Substitutions in a minibinder against the CHD1L helicase ATP-binding domain

The starting design was a 76-residue minibinder that laid one strand alongside a target strand and rested two helices against the neighboring surface. Its target was the helicase ATP-binding domain of human chromodomain-helicase-DNA-binding protein 1-like (CHD1L). All the complexes here were modeled, and the binding outcomes were predicted from them rather than measured.

Target sequence: AQRFHCQNGCILGDEMGLGKTCQTIALFIYLAGRLNDEGPFLILCPLSVLSNWKEEMQRFAPGLSCVTYAGDKEERACLQQDLKQESRFHVLLTTYEICLKDASFLKSFPWSVLVVDEAHRLKNQSSLLHKTLSEFSVVFSLLLTGTPIQNSLQELYSLLSFVEPD

Starting design: SPPVYVIDAGDPPREEVEKEIQKVQDEINRLKDPERKRYYQELLDELKQMVDEHDSPSMYNLIFLALIAVMIYASQ

This is the structural model for those sequences.
């Protein structure tokens, strides 16, 4: 709790555009520090915000090892080999599309938290992504959206079924 | 089934944070292991104090996320 209530970047970042990204990173820090849960944590986001997540992770949680799982097929194959051999990472950051392409690799990890950023943007891929992610081992999921959400919204309701309890 | 939490653009009002505090308290009260009960009660008490000491929407959101985490791990 004290690490979430710090006077440095997480709290002061409201003025610098720190919103859900910084808050999610603060949650990871809280999980690792107070709840003894060092992950691994999976972040899925649009390609357009991937670099922002990478920068925010480096800025606010340099003590958490973050792998950016991206690139072409050959680059990702190299990352897979590195991750299978020695990597002890806390966070894996990737896109929706890459997650769908490499789901068999990604589902092999025992994820603690699954974060889906910009969940309101999952329109054409939401059914396939939902089915794919239902096969992952996840303790809980966070869906981050840029719009206020009402419980009755059909778009968000279908997205919530990714990991639905009955 | 693993729980799913939706975090939207708005910050939770203090009332919503206090409702989550009560849910966490109820879960802690159901714990049978005295050491787990004490541990999670200390975490909850710290978060309750932060709510009392702060009047910032961004702080309420951070406290809310921490409460969700405590709820999940206390209930395991």
């Amino acid at each position: 709790a004290q690490r979430f209530h710090c006077q440095n970047g997480c709290i002061l970042g409201d003025e610098m555009g720190l919103g859900k990204t910084c808050q999610t990173i603060a949650l990871f820090i809280y999980l690792a520090g107070r709840l003894n849960d060092e992950g691994p944590f999976l972040i899925l986001c649009p390609l357009s915000v991937l670099s922002n997540w990478k920068e925010e992770m480096q800025r606010f949680a340099p003590g958490l090892s973050c792998v950016t799982y991206a690139g072409d097929k050959e680059e990702r194959a190299c990352l897979q080999q590195d991750l299978k051999q020695e990597s002890r990472f806390h966070v894996l950051l990737t896109t929706y599309e890459i997650c769908l392409k490499d789901a068999s690799f990604l589902k092999s990890f025992p994820w603690s938290v699954l974060v889906v950023d910009e969940a309101h943007r999952l329109k054409n891929q939401s059914s396939l992504l939902h089915k794919t992610l239902s096969e992952f081992s996840v303790v809980f999921s966070l869906l981050l959206t840029g719009t206020p959400i009402q419980n009755s919204l059909q778009e968000l309701y279908s997205l919530l079924s990714f990991v639905e309890p009955d | 089934s693993p729980p799913v939490y939706v975090i939207d653009a708005g910050d939770p009002p203090r009332e919503e944070v206090e409702k989550e505090i009560q849910k966490v308290q109820d879960e802690i009260n159901r714990l049978k292991d005295p050491e787990r009960k004490r541990y999670y009660q200390e975490l909850l008490d710290e978060l309750k104090q932060m709510v009392d000491e702060h009047d910032s929407p961004s702080m309420y959101n951070l406290i809310f996320l921490a409460l969700i985490a405590v709820m999940i791990y206390a209930s395991q």

Binder residues Pro3, Tyr5, Ile7 and Ala9 made backbone hydrogen bonds along the target's Ser141, Leu143 and Thr145. The binder's third helix covered target Gln23, Tyr30 and Phe140, while its second helix offered Glu46 for a salt bridge with target Arg34. Each mutant was built on the best design so far and compared with it.

Tyr73Met was predicted to diminish binding greatly and was dropped. In the binder's third helix, the tyrosine had lain against target Leu31, Leu35 and Asp37 and hydrogen bonded to Asp37 and Ser112. The mutant could not be placed reliably on the target. Methionine has neither the ring nor the hydroxyl, so it probably suited this partly greasy, partly polar site poorly.

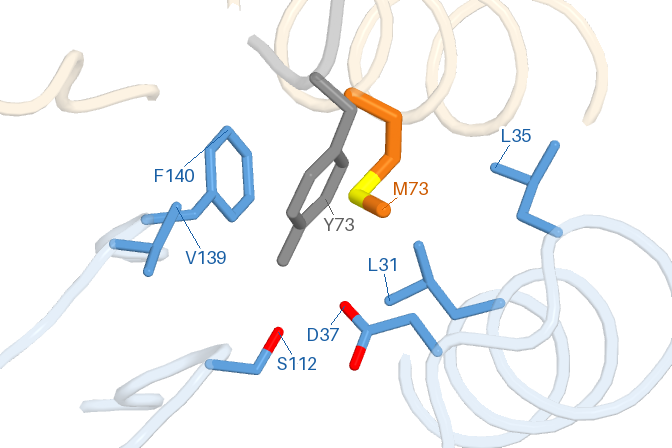
Tyr73Met, with the old side chain in gray, the new one in orange and target residues including Leu31, Leu35, Asp37 and Ser112 in blue. Here and below, any dashes link polar atoms that lie close in one sampled model; some don't hold up in repeat predictions, and the text doesn't count them.

Pro2Val left predicted binding about the same and was not kept. Near the binder's N terminus, proline had touched target Val138, and valine also reached Phe140 and Val163. Beyond the strand's other end, however, binder Ala9 lost its backbone bond to target Thr145, which may have offset the extra hydrophobic contact.

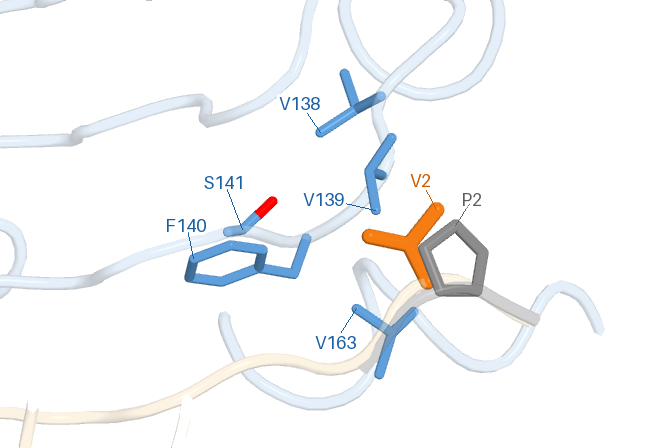
Pro2Val beside target Val138, Phe140 and Val163.

Ser1Gln made no real difference to the prediction. The binder's terminal serine had no consistent partner, and glutamine only grazed target Val163. A loose chain end probably had little to gain from a longer polar side chain, and serine stayed.

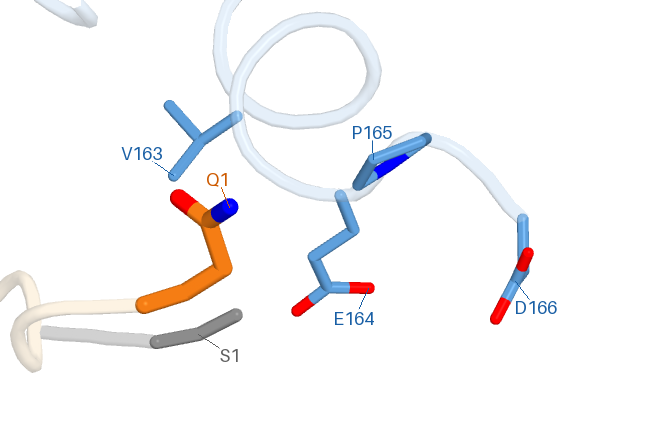
Ser1Gln near target Val163, Glu164, Pro165 and Asp166.

The Asp8His/Leu62Tyr mutant was less likely to bind, by the model, and was set aside. In the loop after the binder's strand, aspartate had contacted target Pro148 and bonded to the Ile149 backbone, whereas histidine made only glancing contacts. In the third helix, Tyr62 traded leucine's contact with target Gln23 for Gly9, Ala26 and a bond to the Asn8 backbone. Either substitution could have been responsible.

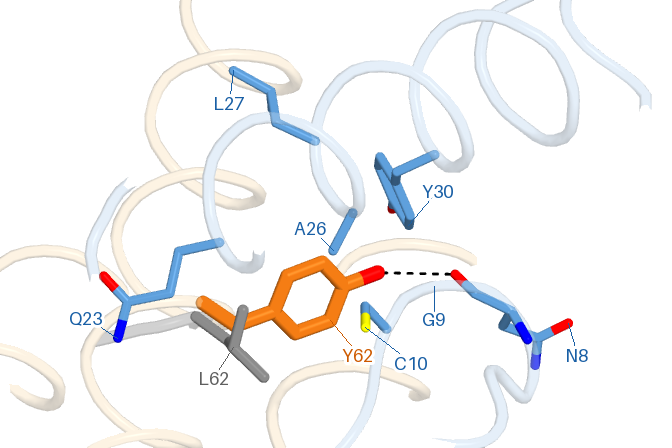
Leu62Tyr among target Asn8, Gly9, Gln23 and Ala26.

Asp8Pro was predicted to boost binding and became the best design so far. Proline gave up the hydrogen bond to target Ile149 but stayed against that residue, and its backbone bonded to target Lys20. Binder Ile7, Leu65 and Ile68 also picked up target Leu142, Leu27 and Phe140, respectively. Proline restricts the backbone, so it may have held this loop in a shape that seated both strand and helix better.

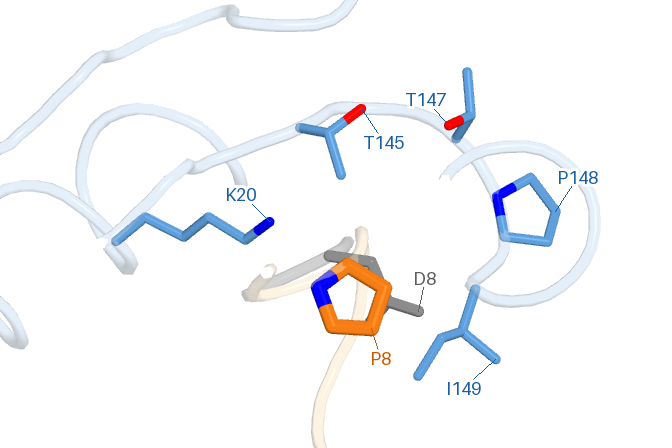
Asp8Pro with target Lys20, Pro148 and Ile149.

With Pro8 in place, Ser58Glu had little effect on predicted binding and was not retained. This residue in the binder's third helix had bonded to target Gln23 through its backbone. Glutamate instead lay against target Gly17 and Leu18 and approached Asp14, where repulsion between like charges may have canceled any benefit.

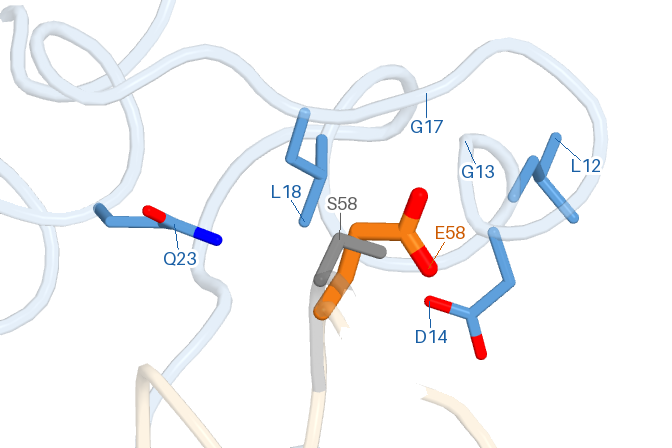
Ser58Glu near target Asp14, Gly17, Leu18 and Gln23.

By the model, Tyr39Arg was about as likely to bind as the best design so far, so tyrosine remained. From the binder's second helix, both side chains hydrogen bonded to the backbone of target Arg34. Arginine also brought a positive charge close to that residue's own, with no evident net cost.

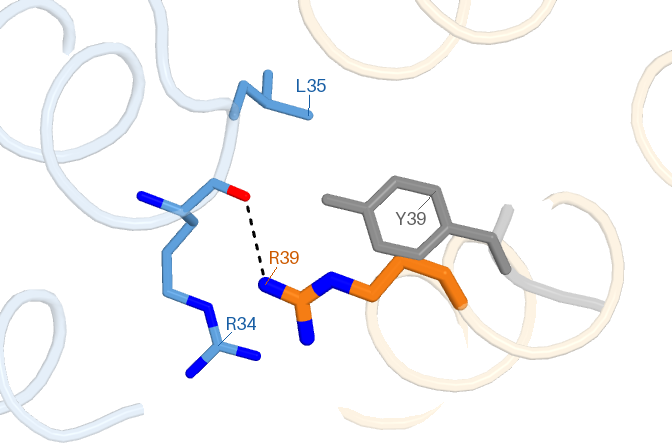
Tyr39Arg next to target Arg34 and Leu35.

Met50Leu was neutral in the prediction and went no further. Methionine in the binder's second helix had rested on target Phe4, while leucine only brushed Arg3 and Cys6. The third helix lost contact with target Phe4 too, but new hydrogen bonds from binder Ser56 and Ser58 to target Asp14 may have compensated.

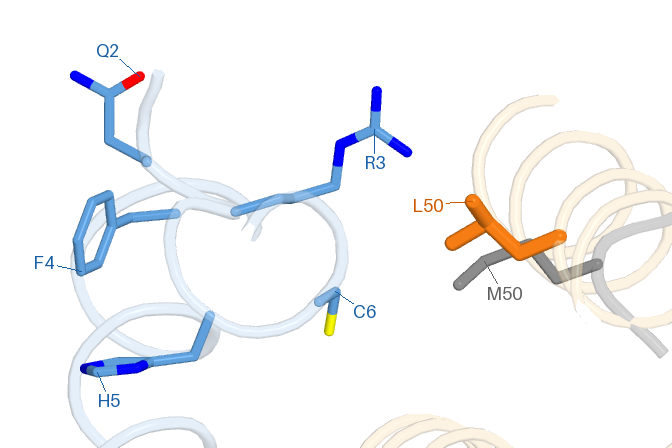
Met50Leu with target Arg3, Phe4 and Cys6.

Predicted binding held steady with Ser58Tyr, which was not adopted. Tyrosine preserved the backbone bond to target Gln23 and added packing against Gln2, Leu18 and Gln23. Together with the glutamate result, this suggested a position with room for larger side chains but little reward for them.

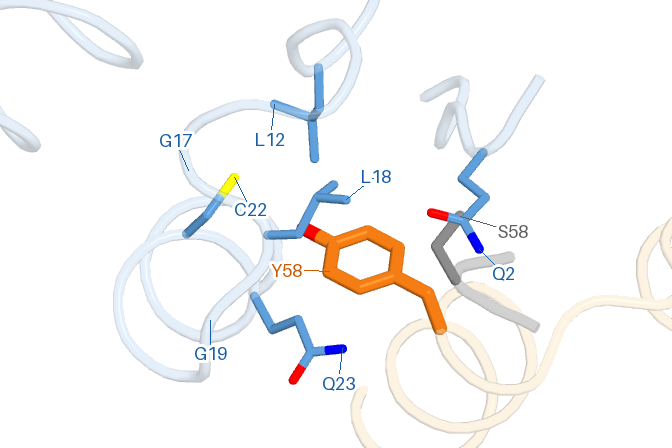
Ser58Tyr among target Gln2, Leu18 and Gln23.

Gly10Leu made the design far less likely to bind, by the model, and was discarded. The glycine, in the loop following the binder's strand, had only skimmed target Lys20, so lost contact hardly explained the result. The mutant had no dependable bound arrangement. Perhaps the loop needed backbone angles that glycine adopts easily, or lacked space for a side chain.

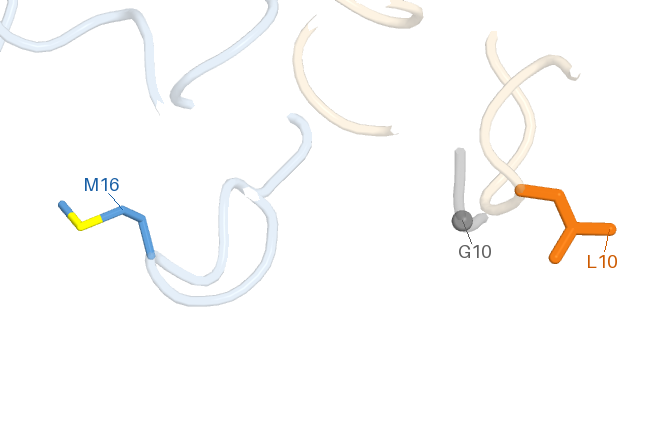
Gly10Leu shown with target Met16.

Pro8Gln/Met59Tyr was predicted to diminish binding sharply and was rejected. Binder Gln8 still touched target Ile149 but lacked the bond to Lys20, and binder Ala9 lost its pairing with target Thr145. In the third helix, Tyr59 reached target Arg3 and Leu12, where methionine had had no stable partner. Removing proline may have loosened the loop, though the two substitutions' effects could not be separated.

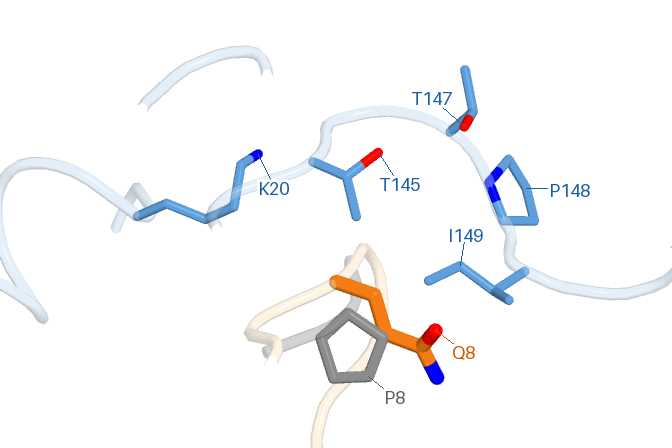
Pro8Gln with target Lys20, Thr145 and Ile149.

The model rated Met50Tyr less likely to bind, and methionine stayed. The ring kept the contact with target Phe4 and added His5, but hydrogen bonds from binder Pro8 to target Lys20 and from binder Asn61 to target Gln23 disappeared. Accommodating the bulkier residue may have shifted the binder away from those partners.

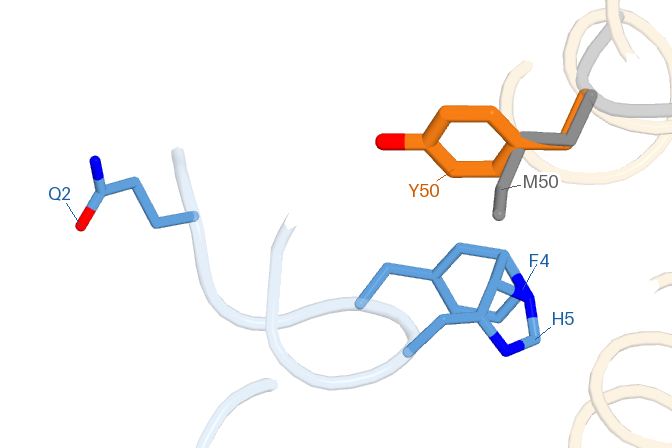
Met50Tyr beside target Gln2, Phe4 and His5.

Val4Leu was predicted to diminish binding and was not carried forward. On the binder's strand, leucine retained valine's contacts with target Ser141 and Leu143 and extended to Phe162 and Val163. Elsewhere, binder Met50 and Leu62 came off target Phe4. Valine branches close to the backbone and favors strands, which may have mattered more than added reach.

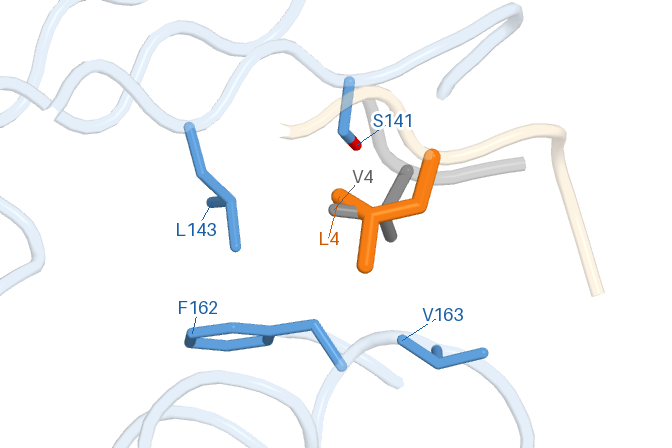
Val4Leu among target Ser141, Leu143, Phe162 and Val163.

Val4Phe/Met50Gln left the prediction essentially unchanged, and neither substitution was kept. The binder's new phenylalanine touched target Ser141 and Val163 but gave up Leu143. Binder Gln50 left target Phe4 and hydrogen bonded to the target backbone at Gly9 and Ile11. Both substitutions might have been harmless, or one might have masked a cost of the other.

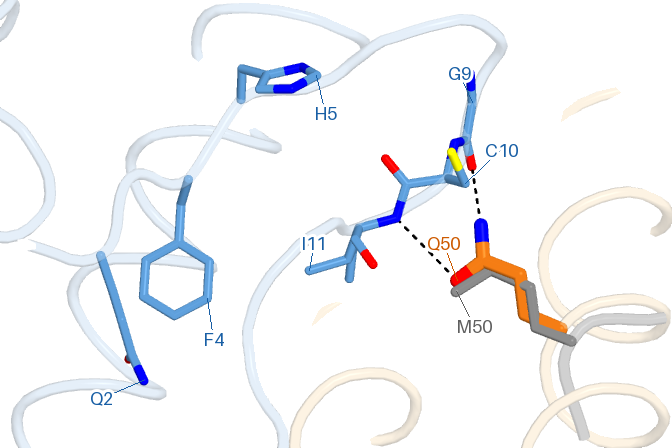
Met50Gln near target Phe4, Gly9, Cys10 and Ile11.

Met59Asn gave a slight predicted boost to binding and joined Pro8 in the best design so far. Methionine had lacked a steady partner, and asparagine made only faint contact with target Glu15, while binder Val6 regained target Ile149. These contacts explained little, although a small polar residue may have suited this lightly engaged spot early in the third helix.

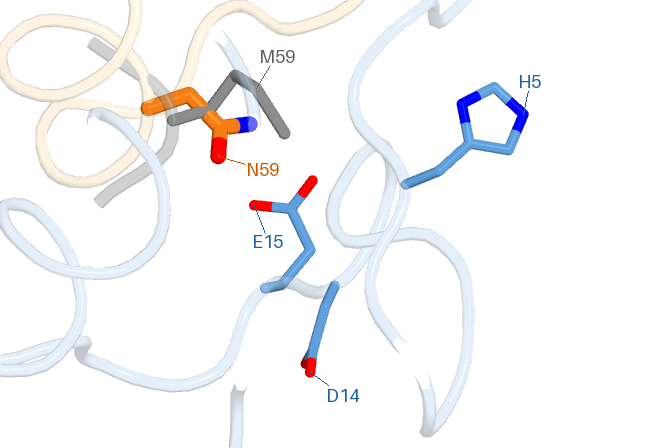
Met59Asn with target His5, Asp14 and Glu15.

Tyr39Phe neither boosted nor diminished predicted binding appreciably, and the best design so far stood. Removing the hydroxyl eliminated the bond to the backbone of target Arg34 and left the ring just touching Arg34 and Leu35. That hydrogen bond apparently contributed little.

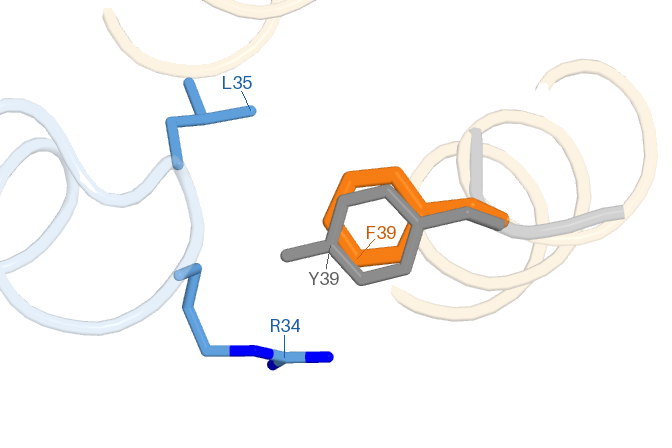
Tyr39Phe next to target Arg34 and Leu35.

Tyr39Phe/Ile72Val was more likely to bind, by the model, and both substitutions were carried forward. Binder Phe39 again grazed target Arg34 and Leu35, while Val72 in the third helix sat against target Phe140 as isoleucine had. Binder Val4 gained target Val163. Since Tyr39Phe alone was neutral, the gain seemed to come from Ile72Val, at least alongside Phe39. The smaller side chain may have fitted more comfortably, though its unchanged partner offered no clear explanation.

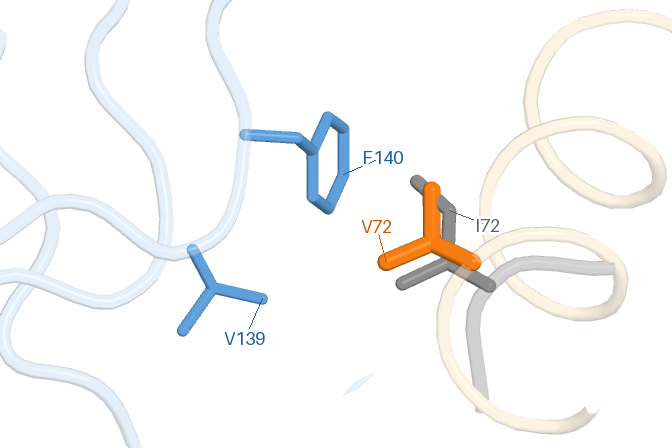
Ile72Val beside target Val139 and Phe140.

Asn59Met/Ala66Leu came out about level in predicted binding and was not kept. Binder Asn59, which by then bonded to the backbone of target Gly13, gave way to a methionine touching target Met16. Further along the helix, Leu66 added target Phe4 and Leu27 to alanine's contact with Tyr30. The extra packing may have balanced the loss of asparagine.

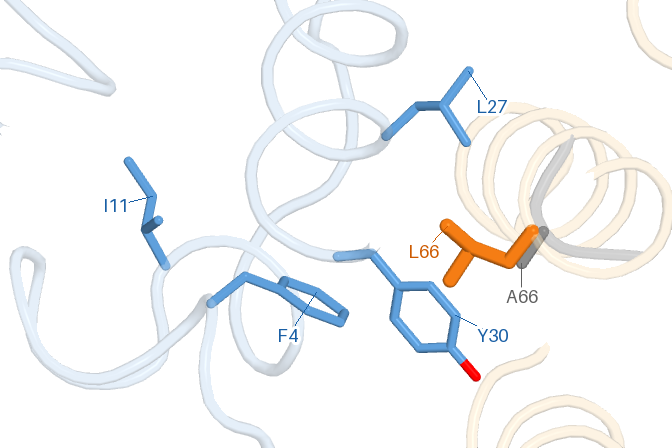
Ala66Leu among target Phe4, Leu27 and Tyr30.

Val4Tyr diminished predicted binding, so valine remained. Tyrosine added target Leu160 to the existing contacts with Ser141, Leu143 and Val163, but binder Tyr5 and Val6 lost target Leu142 and Leu143, respectively. The large side chain probably disturbed its neighbors on the strand.

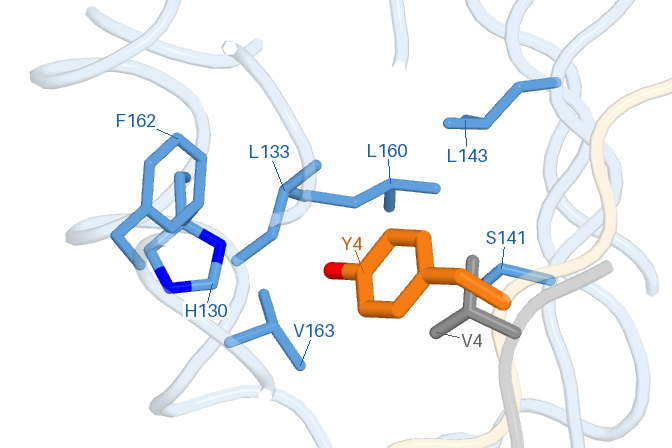
Val4Tyr with target Ser141, Leu143, Leu160 and Val163.

The best design overall was Asp8Pro/Tyr39Phe/Met59Asn/Ile72Val. By the model, it was far more likely to bind than the starting design, and its interface was predicted with confidence.

Final design: SPPVYVIPAGDPPREEVEKEIQKVQDEINRLKDPERKRFYQELLDELKQMVDEHDSPSNYNLIFLALIAVMVYASQ

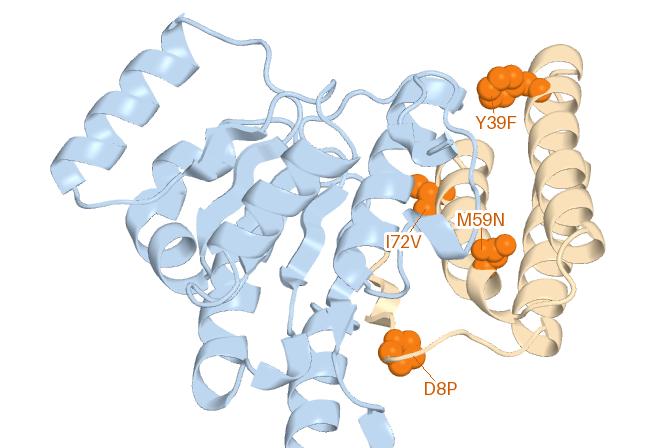
The final complex, with the target in pale blue, the binder in pale orange and side chains that differ from the start as orange spheres.

For this target, the predictions favored a binder whose residues 3 to 9 paired with the target backbone from Ser141 to Thr145, with compact valine at position 4, proline at 8 and glycine at 10. In the binder's third helix, the favored design had polar Asn61 bonded to target Gln23, hydrophobic residues at 62, 65, 66 and 70 along the target helix bearing Leu27 and Tyr30, and Ile68 and a small Val72 against target Phe140. Binder position 73 appeared to need tyrosine's combination of ring and hydroxyl, and position 59 slightly preferred asparagine. Binder Glu46 kept its salt bridge to target Arg34, while binder positions 1, 2, 39 and 58 tolerated the substitutions tried. The predictions argued against methionine at 73, leucine at 10, leucine or tyrosine at 4 and tyrosine at 50, and more generally against bulk that won local contacts while disturbing the rest of the interface.